Student: The target is an alpha-amylase domain-containing protein from a Flavobacterium species.

Target sequence: SVFDFACYYKMNDAFDGNNLALLNDDMMWKRNPYKAVTFVTNHDTDEIYTKNLAYAYILTHEGYPTIFYRDYEEWLDKTKMNNLIWIHNQKATGTTSILYADNDEYVARRNGYNGNPGLVVYINNSTTWQERWVPTNWTNAQIKDFTGNSSWIPTTQGDKWVKIQCPPKGYTIWSINM

Starting minibinder: QNLSFRKFPKLFIQLMKDAYGNPKWFEALMKLQEEMNEKMEKAKTIEEQTKVLEETIEKMEKVEEEFKSQ

In silico complex, binder last:
Amino acid sequence: SVFDFACYYKMNDAFDGNNLALLNDDMMWKRNPYKAVTFVTNHDTDEIYTKNLAYAYILTHEGYPTIFYRDYEEWLDKTKMNNLIWIHNQKATGTTSILYADNDEYVARRNGYNGNPGLVVYINNSTTWQERWVPTNWTNAQIKDFTGNSSWIPTTQGDKWVKIQCPPKGYTIWSINM
Amino acid sequence: QNLSFRKFPKLFIQLMKDAYGNPKWFEALMKLQEEMNEKMEKAKTIEEQTKVLEETIEKMEKVEEEFKSQ
């Protein structure tokens, strides 16, 4: 395994520079997810200022995400970090489809595998609540935000589209409401 | 599709850089991380997962104290 510095630098530019379209760019986890170790903090690099968005990204995307233990120990919102780790372990499976990306917003889908429905992650680097229709793999299915950051419990349409929302400077992660 | 990414990927806590040059310290941390990964795959609730993670971090801190005091 090798550290995915391309992913680190892209996240740094995207989140701290407010250009989430950069997350469409090529990275090691996109080339070889079996060898890519993703990270937010490393002893040898400067810190990404928007760590909450960066951890939401690596814990929902492919590769082997790494949590720096001091980030976990010093995290003021530890309940949210524990929940991201749980979502990673339970729902972050299957290939990745990027559904939308611009300066402020990024939406991706983990397509699921072997009975696991996967997830849709929505990251919002703007200062306002955002909402967006997105395509899912789920037909006429009720979904919810497993982060708890949104109270919406919408139902996907027959064509699999659904409207989801995301708080300012935050994230939501949607999957089948089971 | 690649089967290893169709399963839950393993999560691990990044090892301390200082342990890289100390084989016994590095080995101790890797053993704790392997134990954590095995327990995390078996966790059925977020409470079980959180307990595993917090216990592993506590053990890593104790190992760090032991080797840094040498």

How does the binder sit?

Tutor: Its short strand, carrying F12 and Q14, pairs with the target's backbone at I67. The preceding loop touches target Y34, H88 and Y113, while its third helix lies against target Y69, Y72 and the helix around W86. All structures and outcomes here are computed, not measured.

Student: The first candidate is Q14M/L53G. Binder Q14 pairs with target I67 and touches F68, while L53 rests on target Y72. Is it an improvement?

Tutor: No, a predicted step backward, with no reliable placement on the target. Glycine removes a packing side chain and tends to weaken helices, but the mutations aren't tested separately.

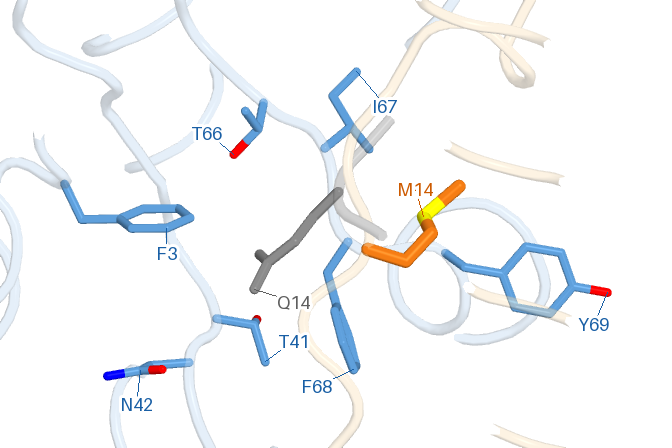
Q14M near target T66, I67 and F68, with the old side chain gray, the new orange and target residues blue. Here and below, any dashes link polar atoms that lie close in one sampled model; the text counts only contacts that most of the models share.

Student: Suppose we swap in L15Y/I57R. L15 has no steady contact, and I57 sits against target Y69 and Y72. An upgrade?

Tutor: No, a computed downgrade, and the binding geometry becomes uncertain. Charged arginine may suit those rings poorly, though the new tyrosine could also be responsible.

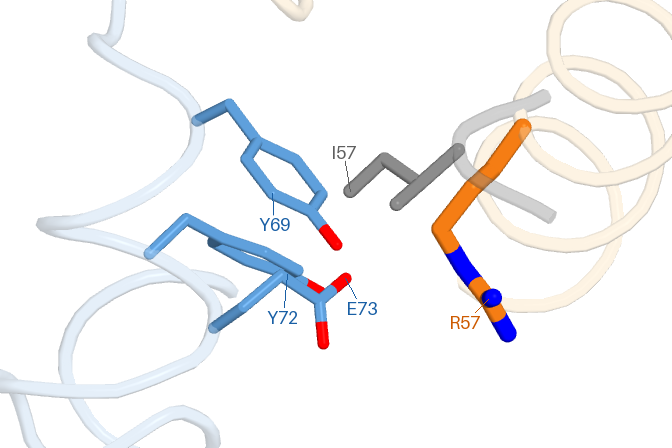
I57R beside target Y69, Y72 and E73.

Student: M40, in the binder's second helix, only grazes target I85 and N89. What happens to affinity with M40F?

Tutor: Predicted affinity falls, and no dependable arrangement emerges. Perhaps a rigid ring cannot fit where flexible methionine does.

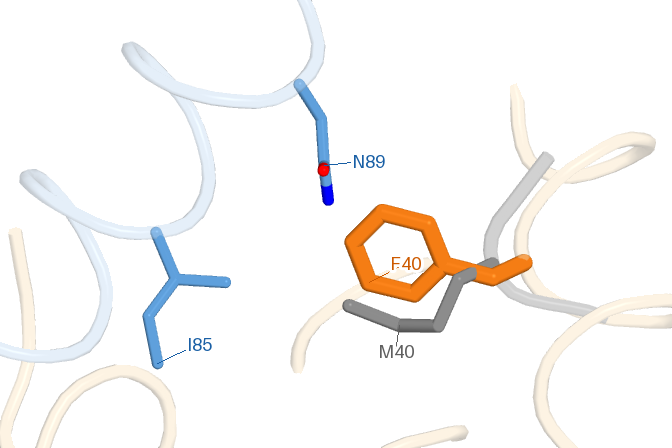
M40F overlaid on the earlier pose, near target I85 and N89.

Student: Loop residue P9 touches target H88 and hydrogen-bonds to it through the backbone. Does P9F improve on the running best?

Tutor: No, it's modelled as a step back, without a trustworthy pose. Proline's constrained backbone may hold this loop in shape.

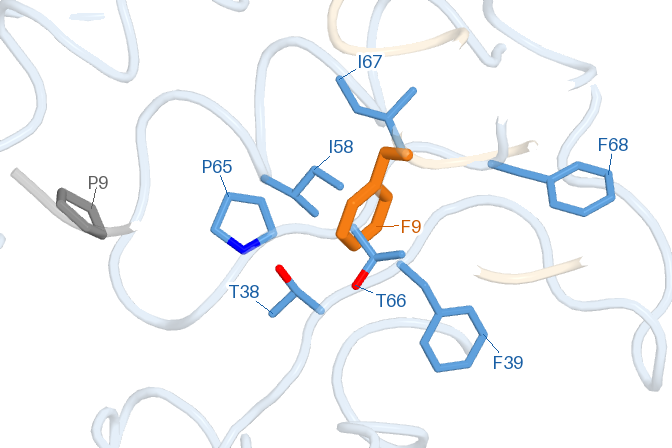
P9F overlaid on the earlier pose, near target P65, T66 and I67.

Student: Would K17Q/Q49L be an upgrade? K17 has no steady contact. Q49 touches target I85 and W86, hydrogen-bonding to N89 and the backbone of N82 and W86.

Tutor: More of a wash, as predicted, so it isn't kept. Q17 stays uninvolved, while L49 retains the packing without the hydrogen bonds, suggesting those bonds are dispensable.

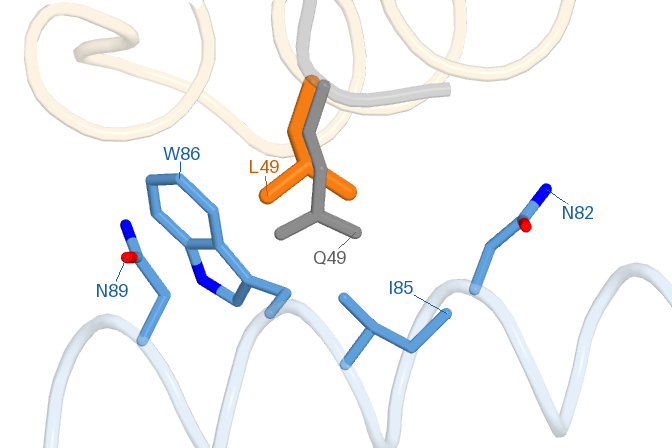
Q49L among target N82, I85, W86 and N89.

Student: How does affinity respond to K17R/L53M, changing that same free lysine and the leucine on target Y72?

Tutor: It's expected to fall, with the binder's position unresolved. Both candidates replacing L53 lose, hinting that leucine's shape matters, although each includes another mutation.

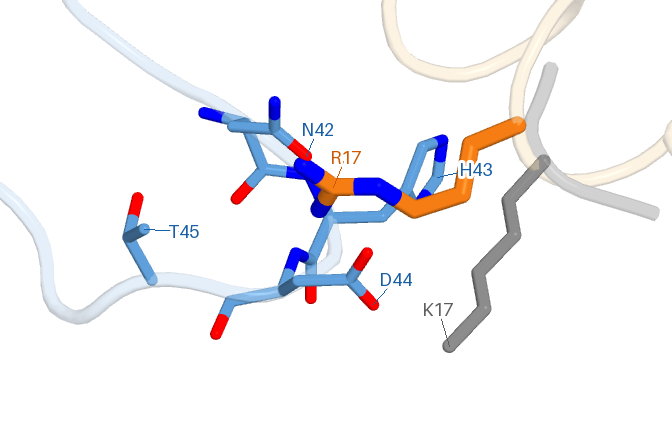
K17R overlaid on the earlier pose, near target N42, H43 and D44.

Student: L3 brushes target Y34, and R6 leans on target Y113. Is L3I/R6H an improvement?

Tutor: No, it's predicted to be on par, so the starting design stays. I3 has no steady partner, H6 skims target Y34 and T95, and binder F12 gains target Y64. These shifts may cancel out.

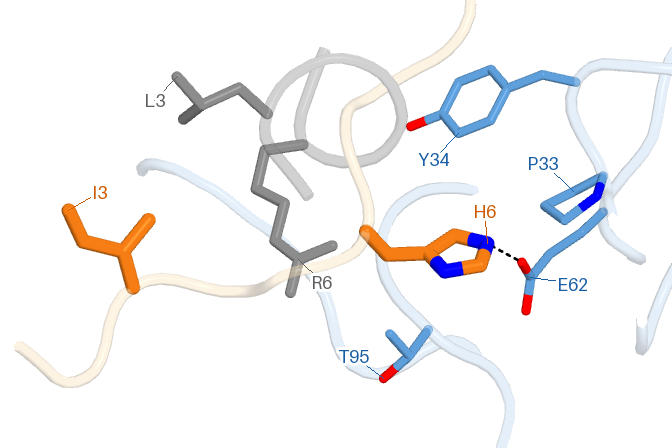
R6H and L3I near target Y34 and T95, with the old binder overlaid on the new pose.

Student: Suppose we try N2D/F12M. N2 hardly reaches target Y34. F12 lies against target V37 and T66 and pairs with I67. An upgrade?

Tutor: No, a predicted downgrade with no convincing placement. The aromatic ring may brace the strand, but N2D could contribute too.

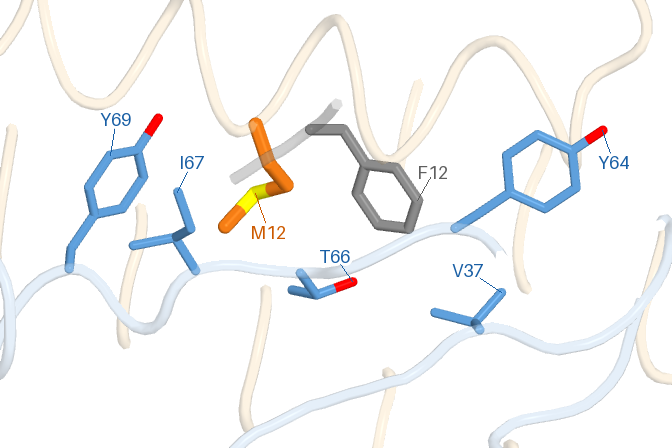
F12M near target V37, T66 and I67.

Student: E61, in the third helix, just brushes target Y69. What does E61K do to affinity?

Tutor: Computed affinity rises, making this the running best. K61 lies against Y69 and forms a salt bridge with target E73. Reversing the charge probably turns repulsion into attraction.

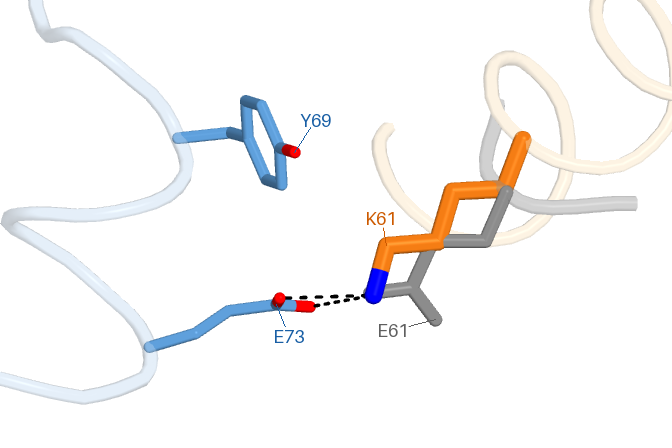
E61K beside target Y69 and E73.

Student: In that design, loop residue L11 contacts target I67. Is L11I an improvement?

Tutor: Yes, a predicted improvement, and it's kept. I11 touches target H88 as well as I67. Binder F5 trades target Y34 for Y113 and a backbone bond with G94, and R6 gains target E62. Isoleucine's branching may favor an extended backbone that repositions the loop.

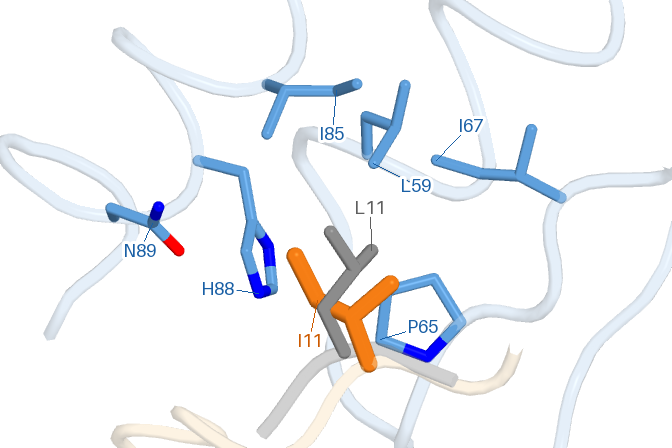
L11I near target I67, I85 and H88.

Student: S4 now touches target Y113, and L15 target Y69. Would S4D/L15M be an upgrade?

Tutor: Yes, a modelled upgrade, and both carry forward. D4 rests on target Y34 and hydrogen-bonds to it, while M15 keeps Y69. Binder F5 leaves G94 and Y113 for target P33, Y34 and G63, and R6 loses a bond to target R110. Aspartate's new bond may help, but neither mutation is isolated.

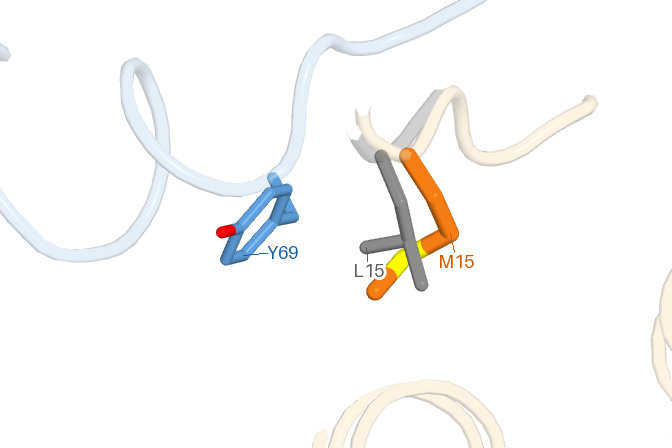
L15M beside target Y69.

Student: What happens to affinity with L3R/P9R? L3 still grazes target Y34, and P9 sits against target H88 and T93.

Tutor: Predicted affinity falls sharply, and no credible pose remains. As with P9F, losing proline may unsettle the loop, though L3R could add to the damage.

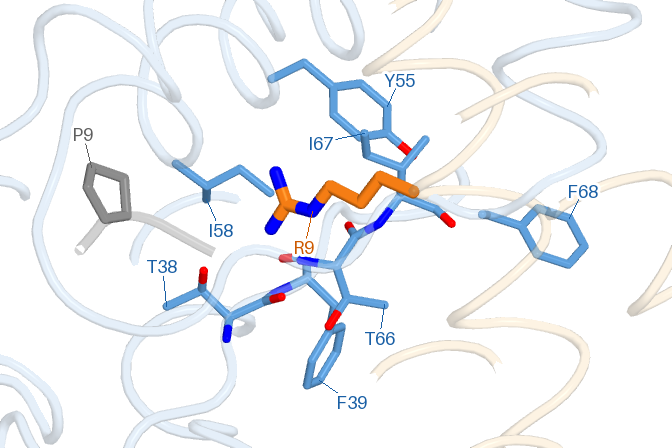
P9R overlaid on the earlier pose, near target T66, I67 and F68.

Student: Is K10R/Q14M an improvement? K10 touches target Y64, and its backbone bonds to H88. Q14 contacts target T66 and F68 and pairs with I67 and Y69.

Tutor: Yes, a computed improvement and the new running best. Both positions keep their contacts, and M14 also reaches target F3, plausibly because methionine suits aromatic neighbors. Binder I11 gains target I85 and K44's backbone bonds to target W86, while F5 loses P33. Credit can't be divided, but L53G now looks the likelier cause of the first candidate's loss.

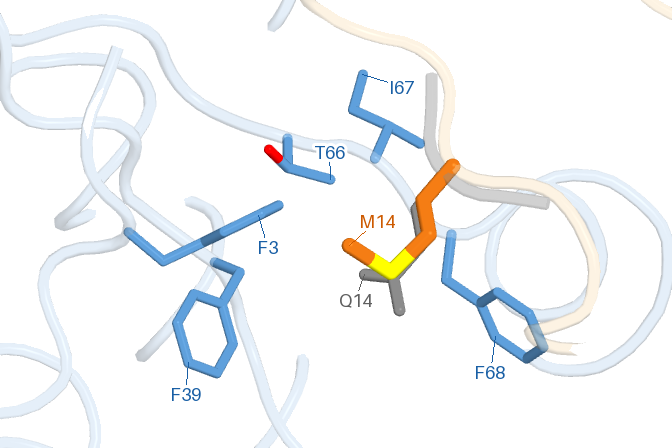
Q14M near target F3, T66 and F68.

Student: Suppose we swap in I57Q, where isoleucine meets target Y69, Y72 and E73. An upgrade?

Tutor: No, a large predicted downgrade. Q57 still touches both tyrosines, but binder L53 shifts from target Y72 to I85, T50 stops packing against target N82, and K44 loses its bond, although D4 regains one to Y34. Together with I57R, this suggests the helix needs a nonpolar anchor here.

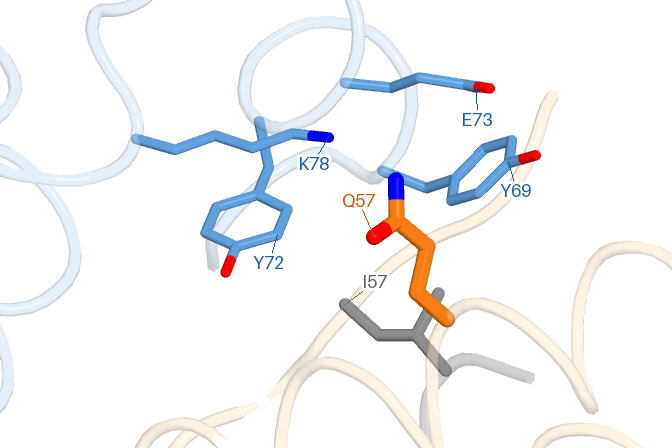
I57Q near target Y69, Y72 and E73.

Student: R6 now lies against target E62, G94 and T95, with a backbone bond to G94. How does R6K affect affinity?

Tutor: It's predicted to fall. K6 merely skims target Y34, and binder F5 loses target G63 and Y64. Charge alone seems insufficient, and arginine's broad tip may seat the loop. The neutral R6H candidate came before R6 had these contacts.

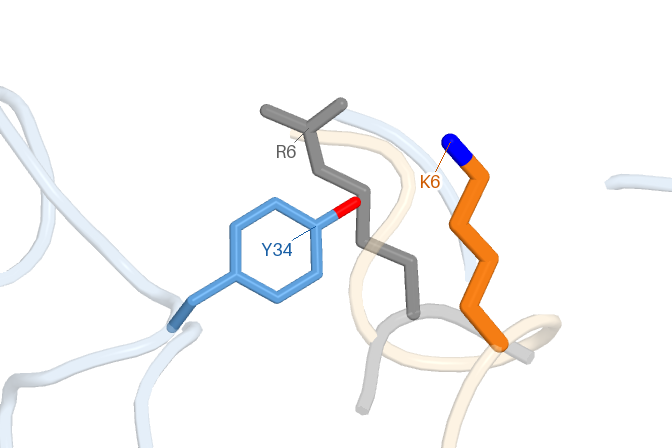
R6K near target Y34, with the old binder overlaid on the new pose.

Student: Which design is best overall?

Tutor: The one carrying S4D/K10R/L11I/Q14M/L15M/E61K, predicted to bind far better than the start, with a confidently modelled interface.

Final sequence: QNLDFRKFPRIFIMMMKDAYGNPKWFEALMKLQEEMNEKMEKAKTIEEQTKVLEETIEKMKKVEEEFKSQ

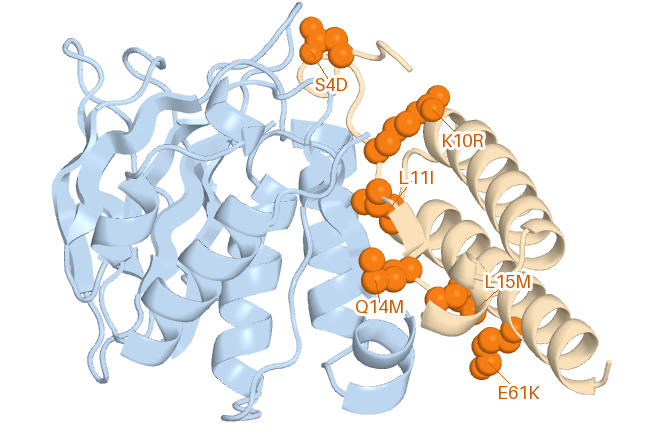
The final complex, with the target pale blue, the binder pale orange and mutated side chains as orange spheres.

Student: So what does this target want?

Tutor: The predictions favor a strand paired along target P65 to Y69, with aromatic F12 and nonpolar I11, M14 and M15 in and around it. In the preceding loop, they favor proline at 9, arginine at 6 and F5 near target Y34. On the helix, they favor nonpolar L53 and I57 against the target's tyrosines and a positive charge at 61 facing target E73. Position 49 appears to accept glutamine or leucine.

They disfavor replacing P9, polar residues at 57, phenylalanine at 40 and lysine at 6. The cases for F12, L53, M14 and M15, like those for D4 and R10, are less certain because they rest on paired mutations.